User: What is the target, and where does the binder sit?

Advisor: The target is a cytoplasmic protein, possibly just one domain of it. An 88-residue minibinder lies across a site of helices and loops rich in lysine and arginine.

User: Here is the target: MPYPDFVKSAQCLDNKRLGKQRVECLQILKALTIPDYGWKNHPIVKMWKGYESLLCIYGIKMSEEWIKRGYRDTMLNRYNSPLITNEEVIVLSKHIEPYPVLYPFWFGNKSFHLSHQSNLLRKDYAHYSKFFIDVPNDLPYQWYNPETKLFYTTK

And the starting binder: SIEDRFFMALIQIVEFEDNEEEVIKIYQKAERAFEELSDEDKLELAEELLSMVEVTSDPDDSPEIRRERREARQLLEEARRELRRRRR

A model of the two together, with the target as the first chain:
Amino acid sequence: MPYPDFVKSAQCLDNKRLGKQRVECLQILKALTIPDYGWKNHPIVKMWKGYESLLCIYGIKMSEEWIKRGYRDTMLNRYNSPLITNEEVIVLSKHIEPYPVLYPFWFGNKSFHLSHQSNLLRKDYAHYSKFFIDVPNDLPYQWYNPETKLFYTTK
Amino acid sequence: SIEDRFFMALIQIVEFEDNEEEVIKIYQKAERAFEELSDEDKLELAEELLSMVEVTSDPDDSPEIRRERREARQLLEEARRELRRRRR
Repeated sequence: MPYPDFVKSAQCLDNKRLGKQRVECLQILKALTIPDYGWKNHPIVKMWKGYESLLCIYGIKMSEEWIKRGYRDTMLNRYNSPLITNEEVIVLSKHIEPYPVLYPFWFGNKSFHLSHQSNLLRKDYAHYSKFFIDVPNDLPYQWYNPETKLFYTTK
Repeated sequence: SIEDRFFMALIQIVEFEDNEEEVIKIYQKAERAFEELSDEDKLELAEELLSMVEVTSDPDDSPEIRRERREARQLLEEARRELRRRRR
């Protein structure tokens, strides 16, 4: 997440990363809510634990930007659609709120968001150099561990 | 689920398929296939993606890219195996 703003983050993503992020948000939500899901231990899943409603809002904003760019989207229907399994619909409905009360600790941390901007610059400098001015392209990507309450990097 | 394996593989493909148009086309095909819920469409997609995984292979790929390609192949092979079992 390059900005502490869902709409601004969606608007700055290139088409590949936007398409990926909208699908990834739903997969993270499934990992948080479905027992024995394959991603359960992934750092991104741990960072969103307890913030499932906020994650849904983020995923919805990604899908809305995808549609605005003229692409077909099926992710919006999966948050509130009867075509998702009854178990998935019940879980998503209980966790989806239009207005979250609290944000995760990592949300709005300048060093955290800067590291994500740096990562995007490495993936597509021509695109992201227009948005991330004077941002180094060599900062290690940061994660947040809610159990230790520490930011960290991995290789 | 089969759908989840496909979308997890698509998430990884973004990291080793450089052609943006191909990535978007594949995402659109996958979402159309799962909207219709046809196992035949899903099987055809699995075969197409497995072919792309092999064609994009490069001896100069980094260890990270090789790992992502291997993981995507495994997910797609598992999905294809399950889809073929349903046809029997």

How should I read each round?

Advisor: Each variant is compared with the baseline, the best design so far. All structures and binding effects are computed estimates, not measurements.

User: Binder Glu15 pairs with target Arg17, Lys20 and Lys123; binder Val23 touches target Lys16; binder Tyr27 covers target Gly19, Lys20 and Val23. Do E15D, V23E and Y27F help or harm?

Advisor: They harm predicted binding greatly, so the baseline stays. No reliable pose emerges, though the shorter aspartate may struggle to reach its partners.

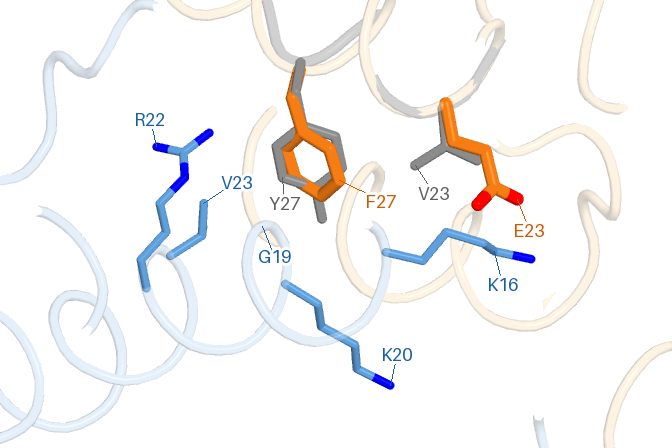
Y27F and V23E near target Lys16, Lys20 and Val23, with old side chains gray, new ones orange and target residues blue. The close-ups each come from a single predicted structure, whose polar contacts are dashed; the description keeps to bonds found in a majority of the models.

User: Binder Asp4 bonds to target Lys30 and Tyr37, Ile11 nestles among target Lys20, Val23, Glu24 and Gln27, and Gln28 hydrogen-bonds to target Arg72's backbone. Would D4M, I11F and Q28E be preferred?

Advisor: No, the predictions strongly favor keeping the baseline. The variant's placement is uncertain; lost charge pairing or crowding by phenylalanine could contribute.

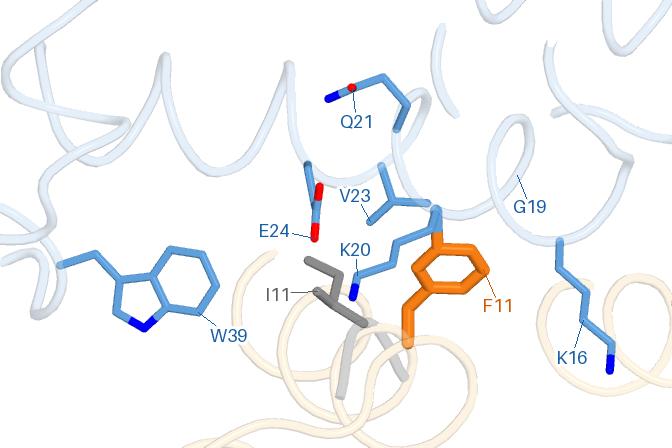
I11F beside target Lys20, Val23 and Glu24.

User: Describe binding with D4G, V14A and E20K. Besides binder Asp4's bonds, these affect Val14, against target Lys16 and Lys20, and Glu20, against target Asn15 and Lys16.

Advisor: Modelled binding is much weaker, and the baseline stands. There is no dependable pose, but glycine cannot form a salt bridge and may loosen the first helix.

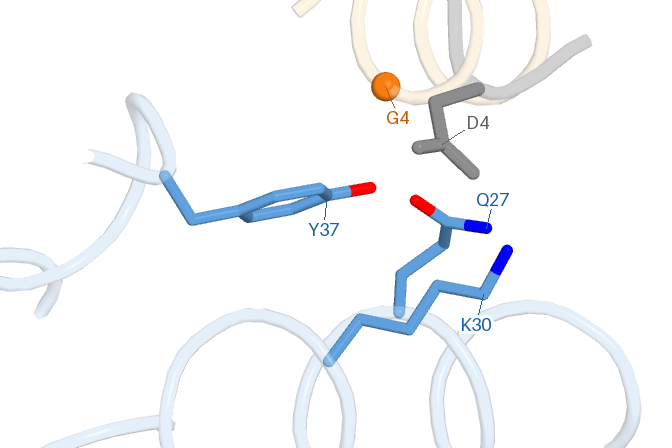
D4G near target Gln27, Lys30 and Tyr37.

User: Binder Glu31 pairs with target Arg22 and touches target Thr74 and Met75, while binder Ile11 and Glu15 both meet target Lys20. Is a variant with I11V, E15I and E31Y worth synthesizing?

Advisor: No, it is predicted to bind far worse and is dropped. It cannot be placed confidently, perhaps because acids serving separate basic patches disappear together.

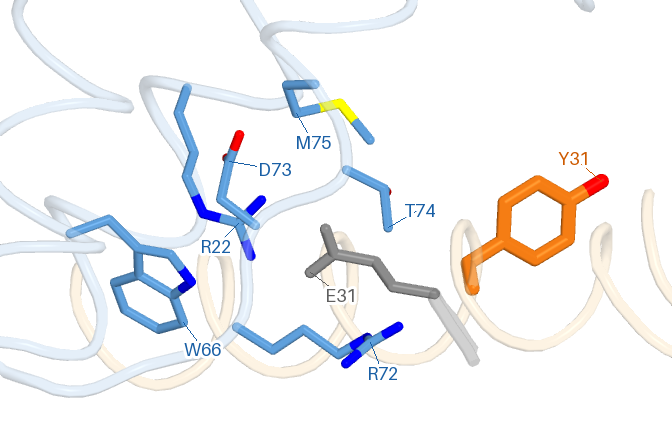
E31Y, overlaid on the earlier pose, near target Arg22, Thr74 and Met75.

User: Binder Met8 touches target Gln27 and Trp39, Val14 meets target Lys16 and Lys20, and Ile24 rests on target Asn15, Trp66 and Tyr71. Do M8R, V14A and I24V help or harm?

Advisor: They help predicted binding and enter the baseline. Arg8 keeps target Gln27, Ala14 keeps target Lys20, and Val24 retains its partners. Binder Glu20 now hydrogen-bonds to the backbone of target Asn15 and Lys16, so the smaller side chains may allow closer seating.

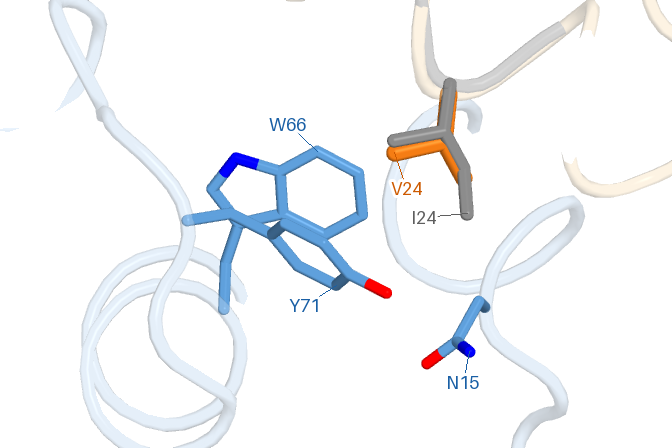
I24V against target Asn15, Trp66 and Tyr71.

User: Binder Glu35 and Glu36 pair with target Arg72, while Glu64 has no lasting contact. Would E35N, E36I and E64P be preferred?

Advisor: No, the baseline is predicted to bind far better and remains. Both salt bridges vanish, Asn35 only grazes target Thr74 and Arg78, and binder Tyr27 loses some packing. Proline might also disturb the binder's fourth helix.

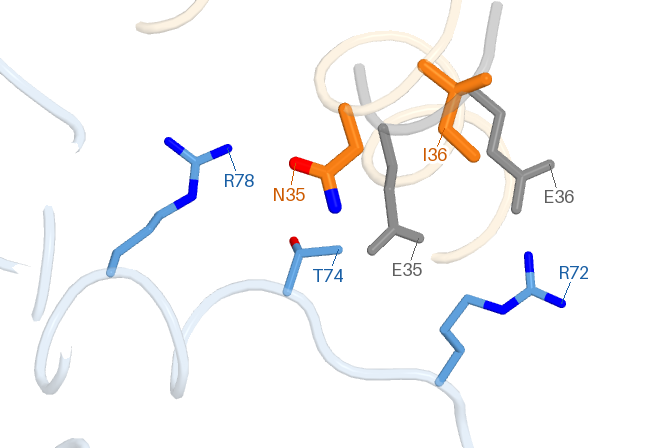
E35N and E36I near target Arg72, Thr74 and Arg78.

User: Binder Phe7 lies on target Val23 and Met75, Arg8 on target Gln27, and Ala14 on target Lys20. How does binding compare with F7M, R8Y and A14S?

Advisor: It is computed to be much weaker, so none is kept. Met7 touches more residues and Tyr8 reaches target Trp39, but Ser14 hardly engages. Binder Asp4 loses its hydrogen bond to target Gln27; such losses may outweigh the added packing.

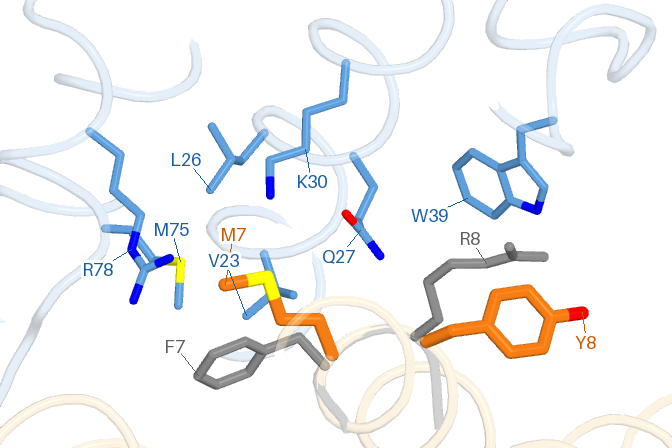
F7M and R8Y among target Val23, Gln27, Trp39 and Met75.

User: Binder Glu17's backbone bonds to target Lys16, Glu31 engages target Arg22 and Thr74, and Arg32 brushes target Arg72. Are E17Y, E31D and R32V worth making?

Advisor: Likely yes: predicted binding improves, making this the baseline. Tyr17 keeps the backbone bond, Asp31 holds its Arg22 and Thr74 partners, and the backbones of Asp31 and Val32 bond to target Arg72 and Arg78, respectively. The shorter acid may fit this loop better, although binder Glu35 and Glu36 lose their salt bridges.

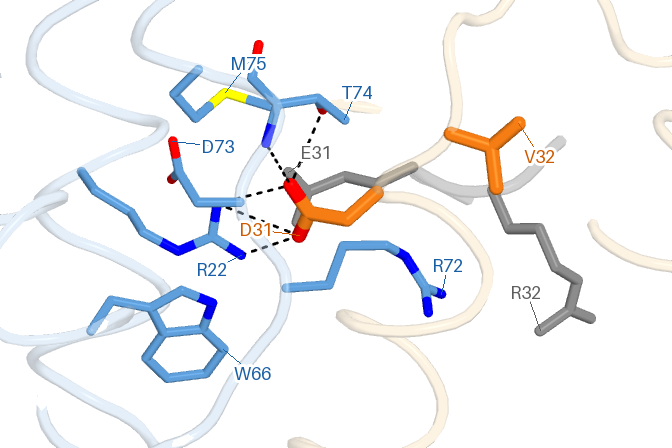
E31D and R32V beside target Arg22, Arg72 and Thr74.

User: Binder Phe7 now contacts target Val23, Gln27, Met75 and Arg78; binder Asp41 and Lys42 have no stable partners. Do F7E, D41S and K42Y help or harm?

Advisor: They help, by prediction, and all carry forward. Glu7 still rests on target Val23, hydrogen-bonds to target Gln27 and pairs with target Lys30 and Arg78, while binder Glu3 loses its salt bridge. An acid plausibly suits these basic surroundings, though its contribution is not isolated.

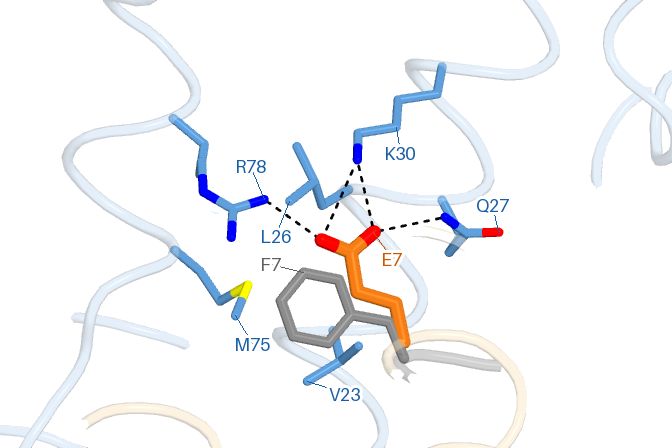
F7E among target Val23, Gln27, Lys30 and Arg78.

User: Binder Arg5 and Ile26 make no regular contact, and Tyr17 bonds to target Lys16. Would R5K, Y17D and I26V be preferred?

Advisor: No, predicted binding is about equal, so the baseline stays. Asp17 makes the same bond, which uses its backbone and so probably tolerates different side chains.

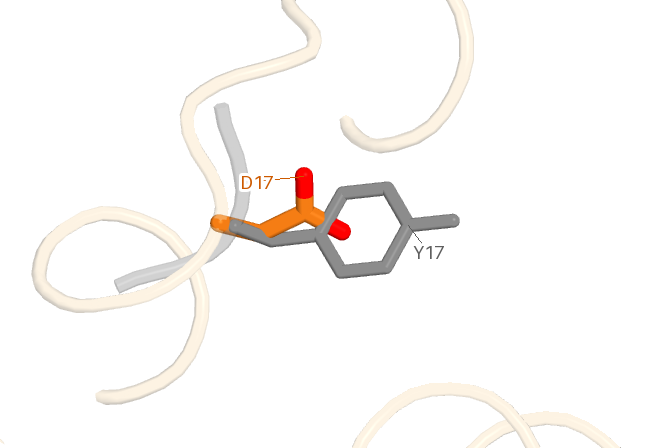
Y17D, with no target residue near enough to draw.

User: Binder Glu20 bonds to the backbone of target Asn15 and Lys16, Gln28 meets target Tyr71 and Arg72, and Phe34 covers target Thr74 and Met75. Describe binding with E20W, Q28L and F34M.

Advisor: It is expected to be far weaker, and the substitutions are discarded. No trustworthy pose results, possibly because tryptophan and leucine cannot reproduce the bonds to the target's backbone.

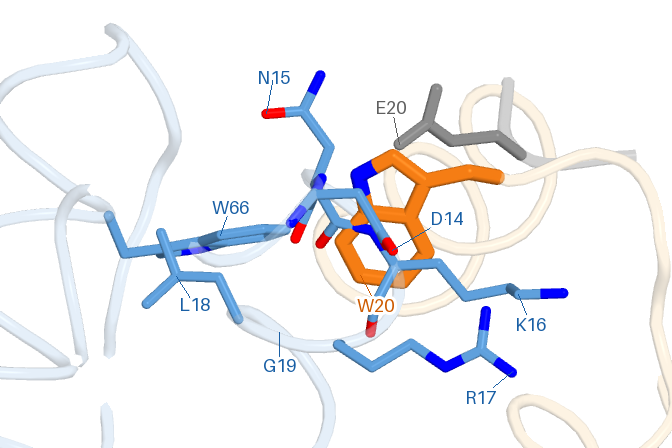
E20W, overlaid on the earlier pose, near target Asp14, Asn15 and Lys16.

User: Binder Glu7 pairs with target Lys30 and Arg78, Tyr27 touches target Gly19, Lys20 and Trp66, and Phe34 touches target Thr74 and Met75. Are E7L, Y27L and F34A worth synthesizing?

Advisor: No, predicted binding is worse, so the baseline holds. Leu7 packs without salt bridges, Leu27 loses target Lys20, and Ala34 loses target Met75. Binder Glu3 regains target Arg78, apparently too little compensation.

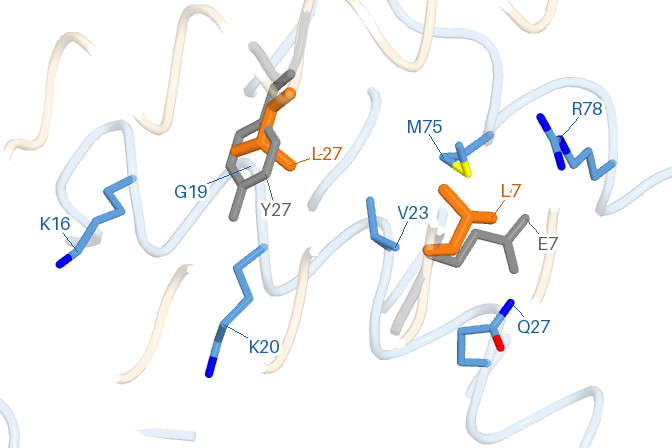
Y27L and E7L near target Gly19, Lys20, Val23 and Arg78.

User: Binder Arg8 leans on target Gln27, while binder Glu20 and Gln28 bond to the target's backbone. Do R8L, E20R and Q28L help or harm?

Advisor: They harm modelled binding severely and are left out. The binder shifts: Leu8 and Arg20 find no lasting partner, and Leu28 lands on target Trp39. The lost hydrogen bonds may have set its alignment.

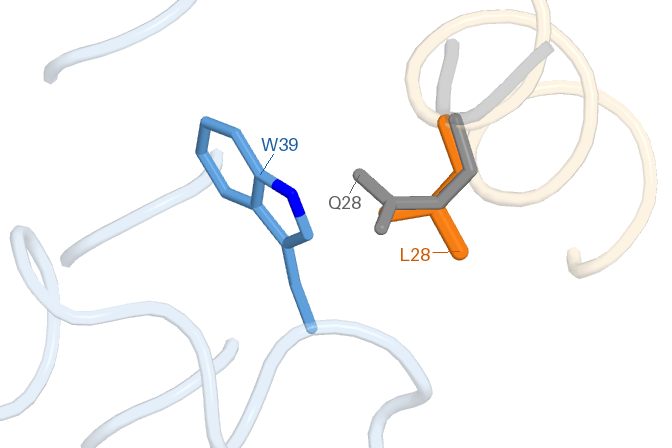
Q28L near target Trp39, with the old binder overlaid on the new pose.

User: Binder Ile11 spans target Lys20, Val23, Glu24 and Gln27, Asp31 pairs with target Arg22, and Phe34 covers target Thr74 and Met75. Would I11T, D31N and F34L be preferred?

Advisor: No, the baseline stays, with far better predicted binding. Thr11 loses target Gln27, Asn31 still bonds to target Thr74 but lacks the salt bridge, and Leu34 only skims the surface. Both charge and packing probably matter.

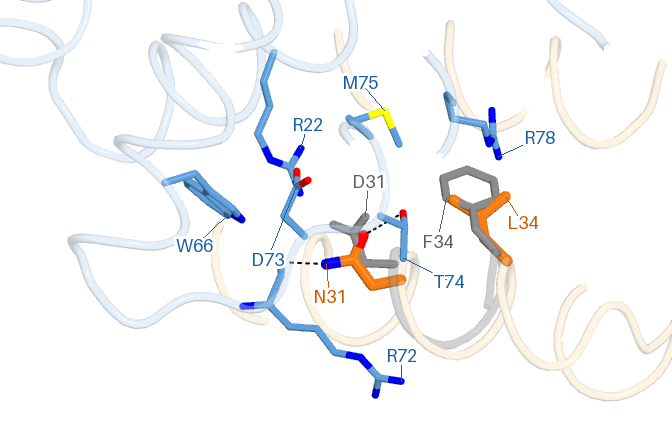
D31N and F34L beside target Arg22, Thr74 and Met75.

User: Binder Glu20 and Val24 both touch target Asn15, and binder Val24 and Tyr27 both touch target Trp66. Describe binding with E20Q, V24F and Y27R.

Advisor: It is predicted to be much weaker, leaving the baseline unchanged. The pose is unresolved, but phenylalanine may be too bulky, and arginine may be repelled by this basic site.

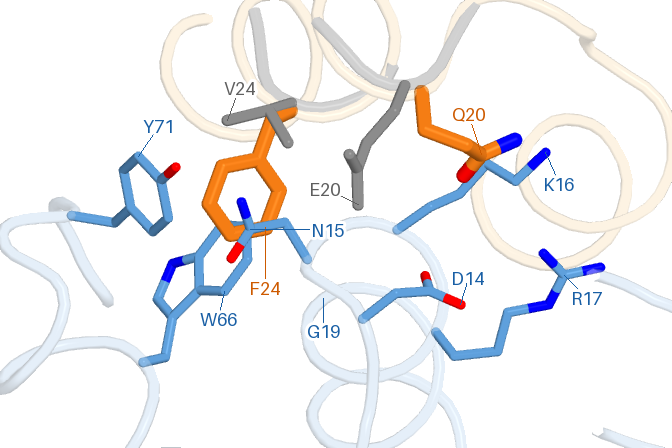
E20Q and V24F, overlaid on the earlier pose, near target Asn15, Trp66 and Tyr71.

User: Which design is best overall?

Advisor: The one carrying M8R, V14A, I24V, E17Y, E31D, R32V, F7E, D41S and K42Y, predicted to bind far better than the start: SIEDRFERALIQIAEFYDNEEEVVKIYQKADVAFEELSDESYLELAEELLSMVEVTSDPDDSPEIRRERREARQLLEEARRELRRRRR

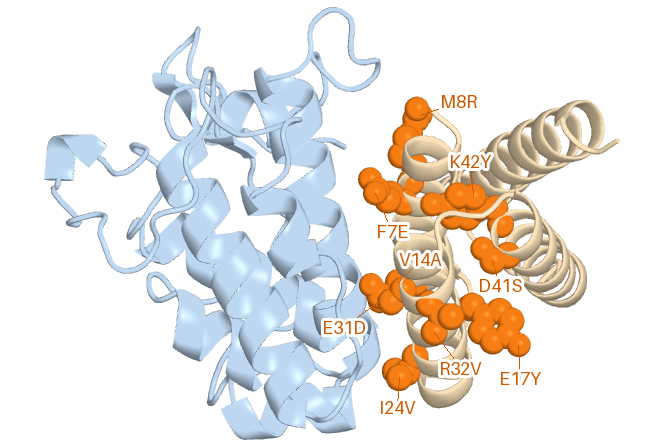
The final complex, with the target pale blue, the binder pale orange and substituted side chains as orange spheres.

User: What does this target want from a binder?

Advisor: The predictions favor acids facing its basic residues: binder Asp4 and Glu7 at target Lys30, Glu7 also at target Arg78, Glu15 at target Lys20 and Lys123, Asp31 at target Arg22, and Glu35 at target Arg72. They also favor binder Glu20 and Gln28 for hydrogen bonds to the target's backbone.

For packing, the preferred binder has aliphatic Ile11, small Ala14 and Val24, and aromatic Tyr27 and Phe34, while position 17 looks tolerant. The predictions discourage neutralizing those acids, enlarging positions 11 or 24, and putting positive charge at 20 or 27. Because the substitutions come in groups, each single-position preference remains an inference.